# Reading a Nanobody Interface, One Replacement at a Time

## How the starting design sits

Our target is a bacterial DUF4258 domain-containing protein, and the sequence here may be one domain of it. The binder is a nanobody, a single antibody domain that reaches its target mainly through three loops, CDR1 to CDR3. Every structure and outcome below is computed, not measured, so real experiments might tell a different story.

Target sequence: MSIAEIRAYIVKQDFKITDHAFEEMTADDLVFQDVISGVMNGEIIENYPTAYPLSAVLINGKIKDGGPIHICVSLPPLVKIITVYRPDPEKWIDDFRKRRL

Starting nanobody: QVQLVESGGGSAQPGGSLRLSCAVSGSLDGAGYIGWFRQAPGKQRELVARINRFTGSINYADSVKGRFTISRDNGWNTVYLQSNSLKPEDSAVYYCNVRFGLDPDSERYAYWGQGTQVTVSS

The predicted pose of the binder on its target:
């Protein structure tokens, strides 16, 4: 599954944001446009093919000010923004692409 | 929103077994981790067993490896802890716990059951 397929659903507005992702956006002071920009400019850094109920991926992208954003999104044909947050540099390395062990 | 109700606690002899259940109601949409913690009197709450719902991986505390098994039904309506070869050190209140998002240590997005007492005779 490529990020281009996820982006196509985003562009045609065929996606949902979970209640939990919305709470995270509020807590991290992220707006809808930050999430969209992150998906459109980011890269897939983790895959969750066995996630229940929907397979998902983690995208590392950037918001307008250049800061990092992580977006966990389920795969087409049911695209949902599952989690969204500003990644913690204490927990992520390599420009927020890899988990710190 | 999400509610967790534990059952299956009680008294056991050393070497005995108990099966704990956690009934889940409400939505687990966005929940990354579900599992069991325990707290003995005068001690800090500690992880017992946890399932990562994104990867399927399971993490056990060293003190229970090989003796306890976490599992769940197909729909995630119930999560179980099969507790074998029980020791007096296993005596504690056992809590079911859910953490939303990808951070296994999140306190902000954590939900807890009321707990079930496990008592193993000394």
């Amino acid at each position: 599954m490529s990020i281009a397929e996820i982006r196509a659903y985003i562009v045609k507005q065929d996606f949902k944001i979970t209640d939990h992702a919305f709470e995270e956006m509020t807590a991290d002071d992220l707006v809808f446009q930050d999430v969209i920009s992150g998906v459109m400019n980011g890269e897939i850094i983790e895959n969750y093919p066995t996630a229940y109920p929907l397979s998902a991926v983690l995208i590392n992208g950037k918001i307008k000010d250049g800061g990092p954003i992580h977006i966990c999104v389920s795969l087409p044909p049911l695209v949902k923004i599952i989690t969204v947050y500003r990644p913690d540099p204490e927990k992520w390395i390599d420009d927020f692409r890899k988990r710190r062990l | 929103q999400v509610q967790l109700v534990e059952s299956g606690g009680g008294s056991a002899q050393p070497g005995g077994s108990l099966r704990l259940s956690c009934a889940v109601s409400g939505s687990l949409d966005g929940a990354g981790y579900i599992g069991w913690f325990r707290q003995a009197p005068g001690k800090q709450r500690e992880l017992v067993a946890r399932i990562n719902r994104f990867t399927g991986s399971i993490n056990y505390a060293d003190s229970v490896k090989g003796r306890f098994t976490i599992s769940r039904d197909n729909g995630w309506n119930t999560v179980y802890l099969q507790s074998n070869s029980l020791k007096p050190e296993d005596s504690a209140v056992y809590y079911c716990n859910v953490r939303f998002g990808l951070d296994p240590d999140s306190e902000r997005y954590a939900y807890w059951g009321q707990g079930t007492q496990v008592t193993v005779s000394s």

Residues are numbered sequentially along each chain. How does the nanobody sit? In CDR1, binder D29 pairs its negative charge with target K80 and lies against T18. In CDR2, binder F54 rests on Y48, C72 and I82, on the target's strands, while T55 touches Y48 and makes a backbone hydrogen bond to T50. CDR3 spreads widest: F100 and Y109 lie against H20 on a helix, G101 makes a backbone hydrogen bond to H20, L102 sits on L58 and Y85, and D103 forms a salt bridge with K91. Framework residue W76 adds contact with Y52.

## The acid of CDR1 and the reach of CDR3

Assume D29->E were introduced in CDR1. Is binding to the target predicted to drop? No, it's predicted to rise. Both acids touch T18 and form a salt bridge with K80, so the listed contacts don't explain the gain. Perhaps the longer side chain, with the same charge, is better suited to reaching that lysine. E29 is carried forward in the best design so far.

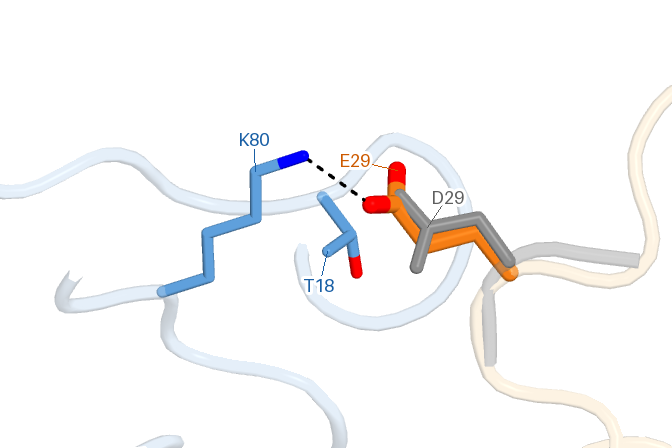
Close-up of D29->E with target residues T18 and K80; the old side chain is gray, the new one orange and the target blue. Only one of the repeated predictions is pictured each time, with dashes for its possible hydrogen bonds; a bond that most other predictions lack is treated as absent in the text.

Now CDR3. Describe the change in predicted affinity resulting from F100->N. Predicted affinity falls by a large margin. N100 still touches H20, and binder R53 gains a hydrogen bond to the backbone of Y52, but T55 loses its backbone bond to T50. The likely cost is swapping a large aromatic ring for a small polar group beside the histidine. F100 stays.

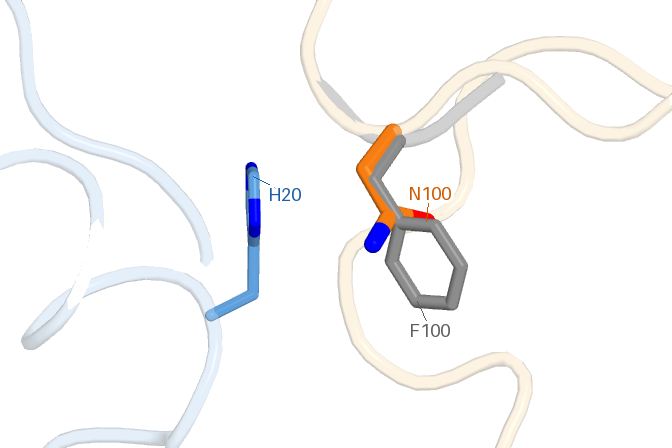
Close-up of F100->N with target residue H20.

Does D103->V improve binding, or is it a liability? It's a liability, and a large one by prediction. D103 had a salt bridge with target K91; V103 has only slight contact with that lysine. Valine carries no charge, which probably accounts for much of the loss. D103 stays.

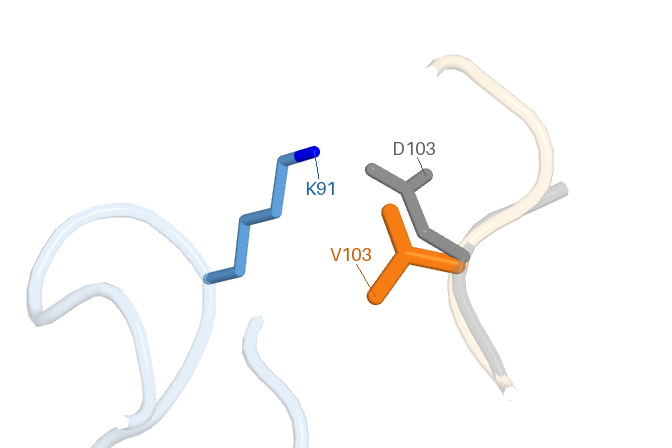
Close-up of D103->V with target residue K91.

## Position 54 and its neighbours

Is the F54->L variant predicted to bind the target more strongly? No, it appears to bind more weakly. F54 touches Y48, C72 and I82, whereas L54 keeps only Y48. Nearby, T55 loses its backbone bond to T50 and L102 its contact with Y48. A smaller side chain without a ring seems to cover this surface less well, so F54 remains.

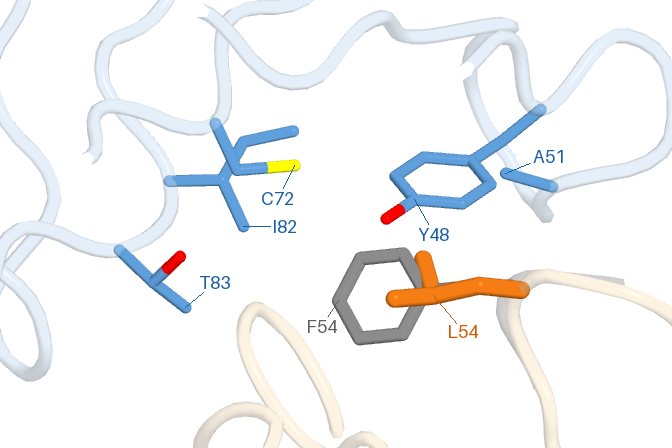
Close-up of F54->L with target residues Y48, A51, C72, I82 and T83.

What if the replacement is branched instead? Assume F54->I were introduced. Is binding predicted to drop? Yes, and far. I54 also keeps Y48 but loses C72 and I82. There are gains: backbone hydrogen bonds from I54 to A51 and from R53 to Y52, and a salt bridge between binder R108 and target D28. They don't make up the predicted loss, which again fits a need for aromatic bulk. F54 remains.

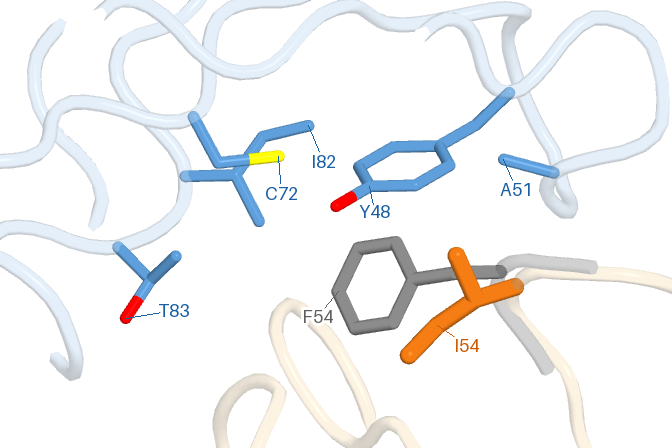
Close-up of F54->I with target residues Y48, A51, C72, I82 and T83.

Back in CDR3, describe the change in predicted affinity resulting from G101->R. Predicted affinity falls sharply. G101 made a backbone hydrogen bond to H20; for R101, the model settles on no reliable position. A long, charged side chain may simply be hard to fit where glycine had none. G101 stays.

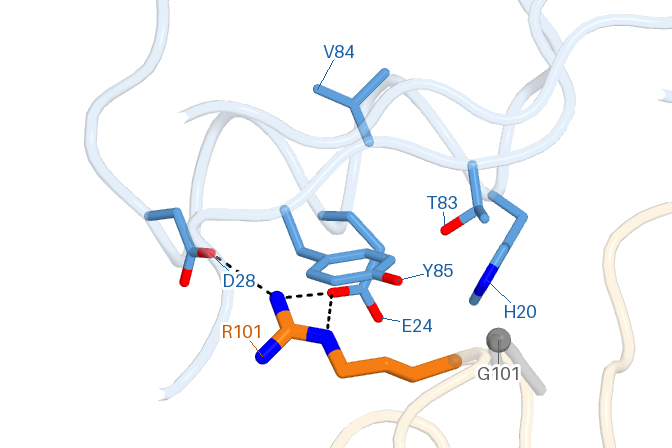
Close-up of G101->R with target residues H20, E24, D28, T83, V84 and Y85.

Does L102->F improve binding, or is it a liability? It's a liability, by prediction. Yet look at the contacts: L102 touches Y48, L58 and Y85 in the best design so far, and F102 touches all three plus C72 and T83. Meanwhile F54 loses I82. One possibility is that the larger ring crowds its neighbour; certainly, more contacts need not mean better predicted binding. L102 stays.

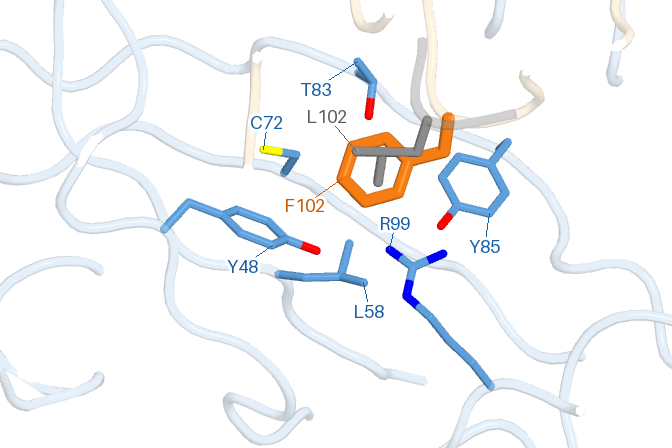
Close-up of L102->F with target residues Y48, L58, C72, T83, Y85 and R99.

Is the Y109->R variant predicted to bind the target more strongly? No, it appears to bind more weakly. Y109 touches H20, E23 and E24. R109 gains a hydrogen bond to H20 and a salt bridge with E23, but gives up E24. R108 also pairs with D28, while L102 loses Y48. On paper, a positive charge suits this acidic helix, so the contacts don't clearly explain the decline; losing the aromatic ring may matter. Y109 stays.

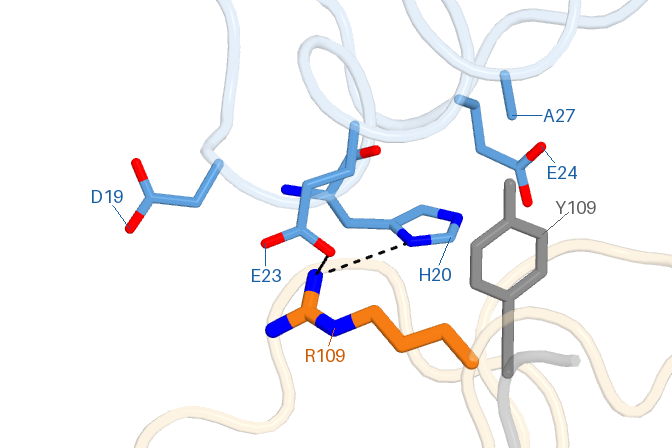
Close-up of Y109->R with target residues D19, H20, E23, E24 and A27.

## Across the strands and the helix

Assume E29->Q and F54->I were introduced together. Is binding predicted to drop? Yes, by a wide margin. Neither new side chain has a reliable modelled position, so the contacts of E29 with T18 and K80, and of F54 with the strands, can't be counted on. Glutamine also lacks the charge to pair with K80. But F54->I was already strongly unfavorable alone, so the share due to Q29 is unknown. Both original residues stay.

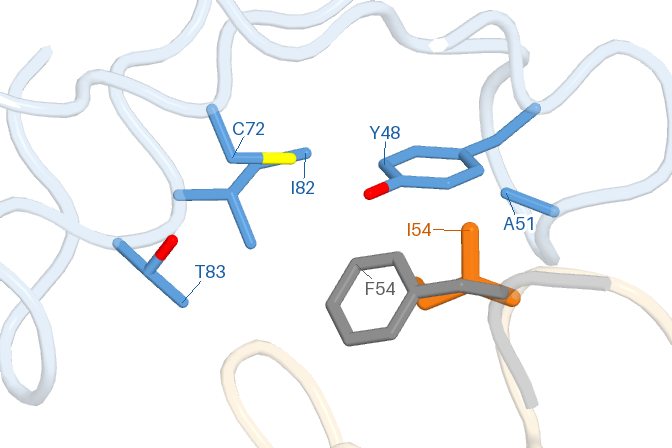
Close-up of F54->I, the variant laid onto the earlier design's pose, with target residues Y48, A51, C72, I82 and T83.

Asparagine at position 100 was polar. Would a greasy side chain do? Describe the change in predicted affinity resulting from F100->L. Predicted affinity again falls far. L100 still touches H20, but T55 loses its backbone bond to T50 and L102 its contact with Y48. Since leucine is hydrophobic, greasiness alone seems insufficient; the aromatic ring is the likelier asset. F100 stays.

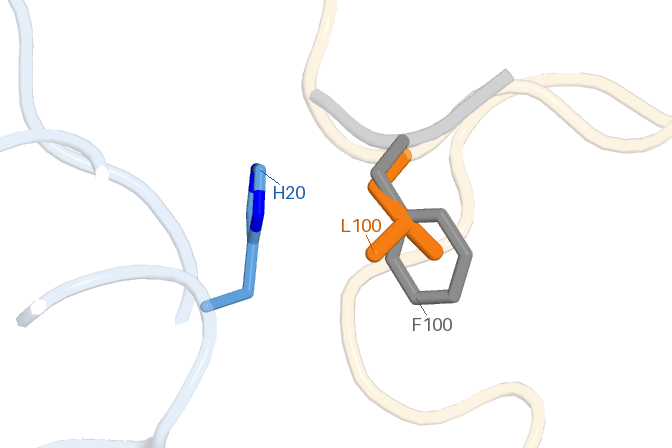
Close-up of F100->L with target residue H20.

Does F54->P improve binding, or is it a liability? It's a liability, with a large predicted loss. P54 has no dependable modelled position against Y48, C72 and I82, where F54 sat. Proline is small, rigid and not aromatic, a poor stand-in for phenylalanine. F54 stays.

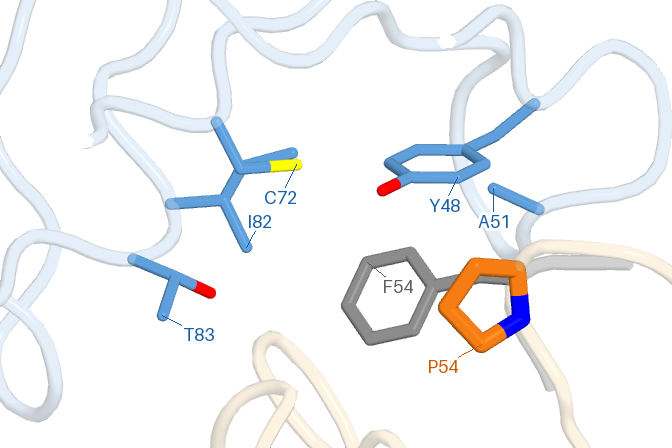
Close-up of F54->P with target residues Y48, A51, C72, I82 and T83.

Is the variant carrying F54->W and F100->N predicted to bind the target more strongly? No, it appears to bind far more weakly. W54 keeps all three of F54's contacts, and N100 still touches H20. Because F100->N was strongly unfavorable by itself, it may well dominate here, which leaves tryptophan unjudged. Neither replacement is kept.

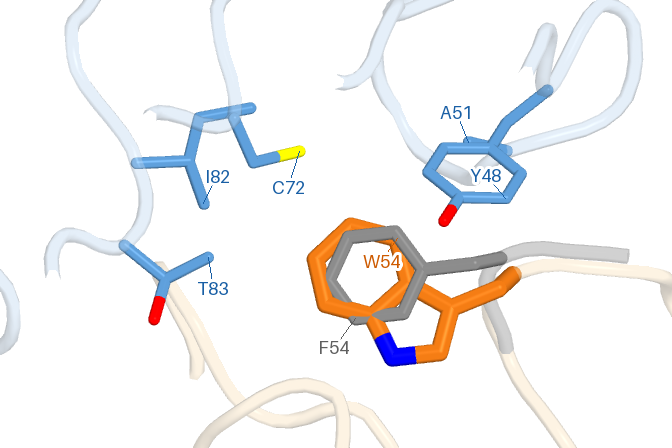
Close-up of F54->W with target residues Y48, A51, C72, I82 and T83.

Assume F100->D and D103->G were introduced together. Is binding predicted to drop? Yes, steeply. The model places neither new residue with confidence, so the contact with H20 and the salt bridge with K91 both lose their support. Glycine has no side chain to offer the lysine, and aspartate has no ring to offer the histidine. The two effects can't be separated, and both original residues stay.

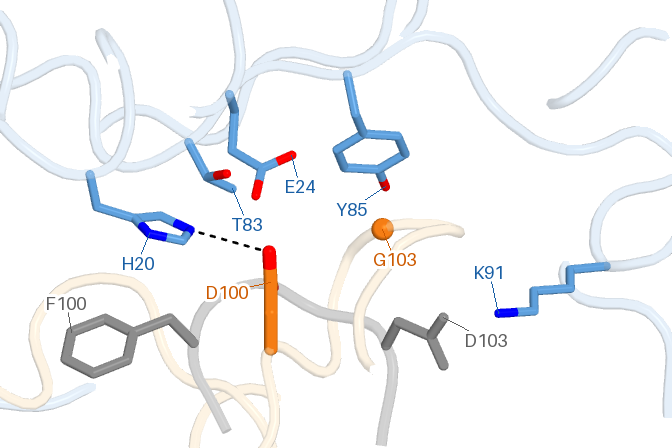
Close-up of F100->D and D103->G with target residues H20, E24, T83, Y85 and K91.

## CDR2 beside the outer part of CDR3

Describe the change in predicted affinity resulting from F54->W together with S106->D. Predicted affinity rises. W54 holds Y48, C72 and I82, just as F54 did. Neither S106 nor D106 has a steady target contact, but D103 now also lies against K91 and R108 pairs with D28, while T55 loses Y48. Tryptophan keeps an aromatic surface on the strands, which may help, though the credit can't be divided between the two. Both W54 and D106 are carried forward.

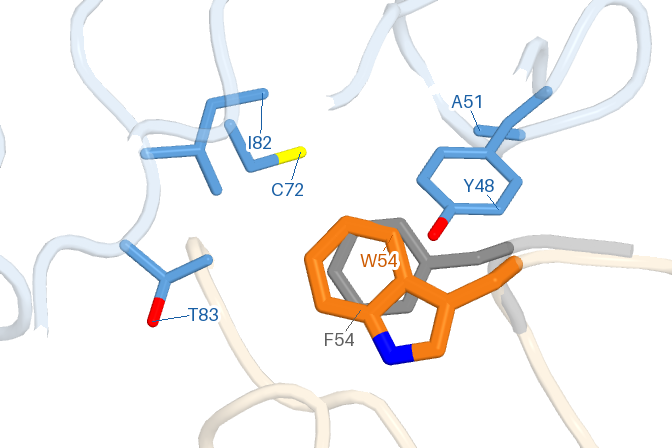
Close-up of F54->W with target residues Y48, A51, C72, I82 and T83.

Do L102->R and R108->G improve binding, or are they a liability? Together they're a liability, with a large predicted loss. L102 had touched Y48, L58, T83 and Y85, and R108 had paired with D28; neither replacement has a trustworthy modelled position. Glycine can't form that side-chain salt bridge, but the pair doesn't show which change costs more. L102 and R108 stay.

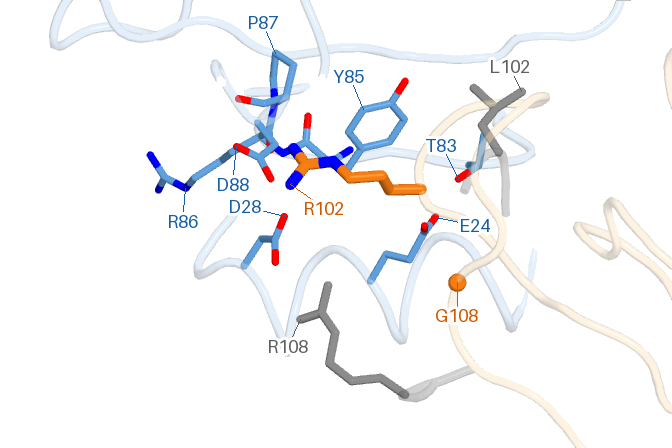
Close-up of L102->R and R108->G, the variant laid onto the earlier design's pose, with target residues E24, D28, T83, Y85, R86, P87 and D88.

Is the R53->L variant predicted to bind the target more strongly? No, it appears comparable. R53 made only slight contact with T50, A51 and Y52. L53 forms a backbone hydrogen bond with Y52, while L28 touches Y52 and E29 lies against K80. These small gains don't shift the prediction, perhaps because the arginine side chain was doing little. R53 stays.

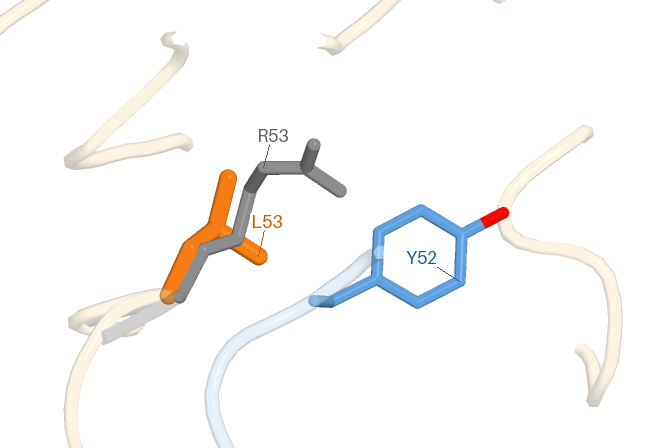
Close-up of R53->L with target residue Y52.

Assume L102->Q were introduced. Is binding predicted to drop? No, it's predicted to rise. Q102 keeps L102's contacts with Y48, L58, T83 and Y85, and adds side-chain hydrogen bonds to Y48 and R99 plus a backbone one to R99. T55's backbone bond to T50 and D103's packing against K91 are lost. An uncharged polar side chain that can both pack and hydrogen-bond seems to suit this mixed surface. Q102 is carried forward.

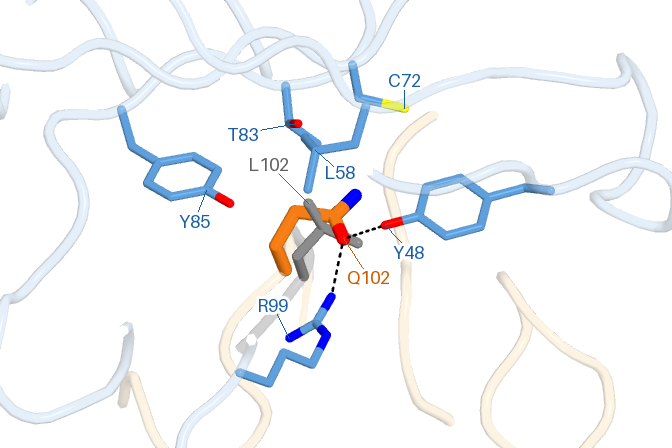
Close-up of L102->Q with target residues Y48, L58, C72, T83, Y85 and R99.

That variant is the overall best. It carries D29->E, F54->W, L102->Q and S106->D, and is predicted to bind far more strongly than the starting design.

Final nanobody: QVQLVESGGGSAQPGGSLRLSCAVSGSLEGAGYIGWFRQAPGKQRELVARINRWTGSINYADSVKGRFTISRDNGWNTVYLQSNSLKPEDSAVYYCNVRFGQDPDDERYAYWGQGTQVTVSS

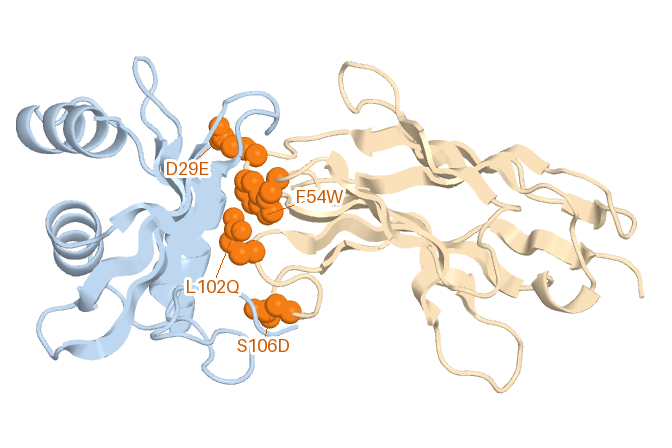
The whole final complex, target pale blue and binder pale orange, with the side chains that differ from the start as orange spheres.

## What this target wants from a binder

What do the predictions favor? At position 29, they favor an acid facing K80, with glutamate ahead of aspartate; glutamine was seen only alongside a harmful change. At 54, they favor a broad aromatic on Y48, C72 and I82. Leucine, isoleucine and proline all fall short of phenylalanine, while tryptophan does well in company with D106, so its own share is uncertain.

At 100, keep phenylalanine against H20: asparagine and leucine both cost a great deal despite still touching it. At 101, keep glycine and avoid arginine's bulk. At 102, glutamine is favored over leucine, which in turn is favored over phenylalanine; arginine is doubtful, having been tried only with the loss of R108. At 103, keep the acid that pairs with K91, since valine forfeits the charge. At 109, tyrosine is preferred to arginine, even beside acidic E23 and E24. Position 53 seems tolerant, at least of leucine.

The broader lesson is to match charge at the lysines, aromatic surface at H20 and the strands, and packing combined with hydrogen bonding near Y48 and R99. And count contacts with caution: several variants here gained some and were still predicted to bind less well.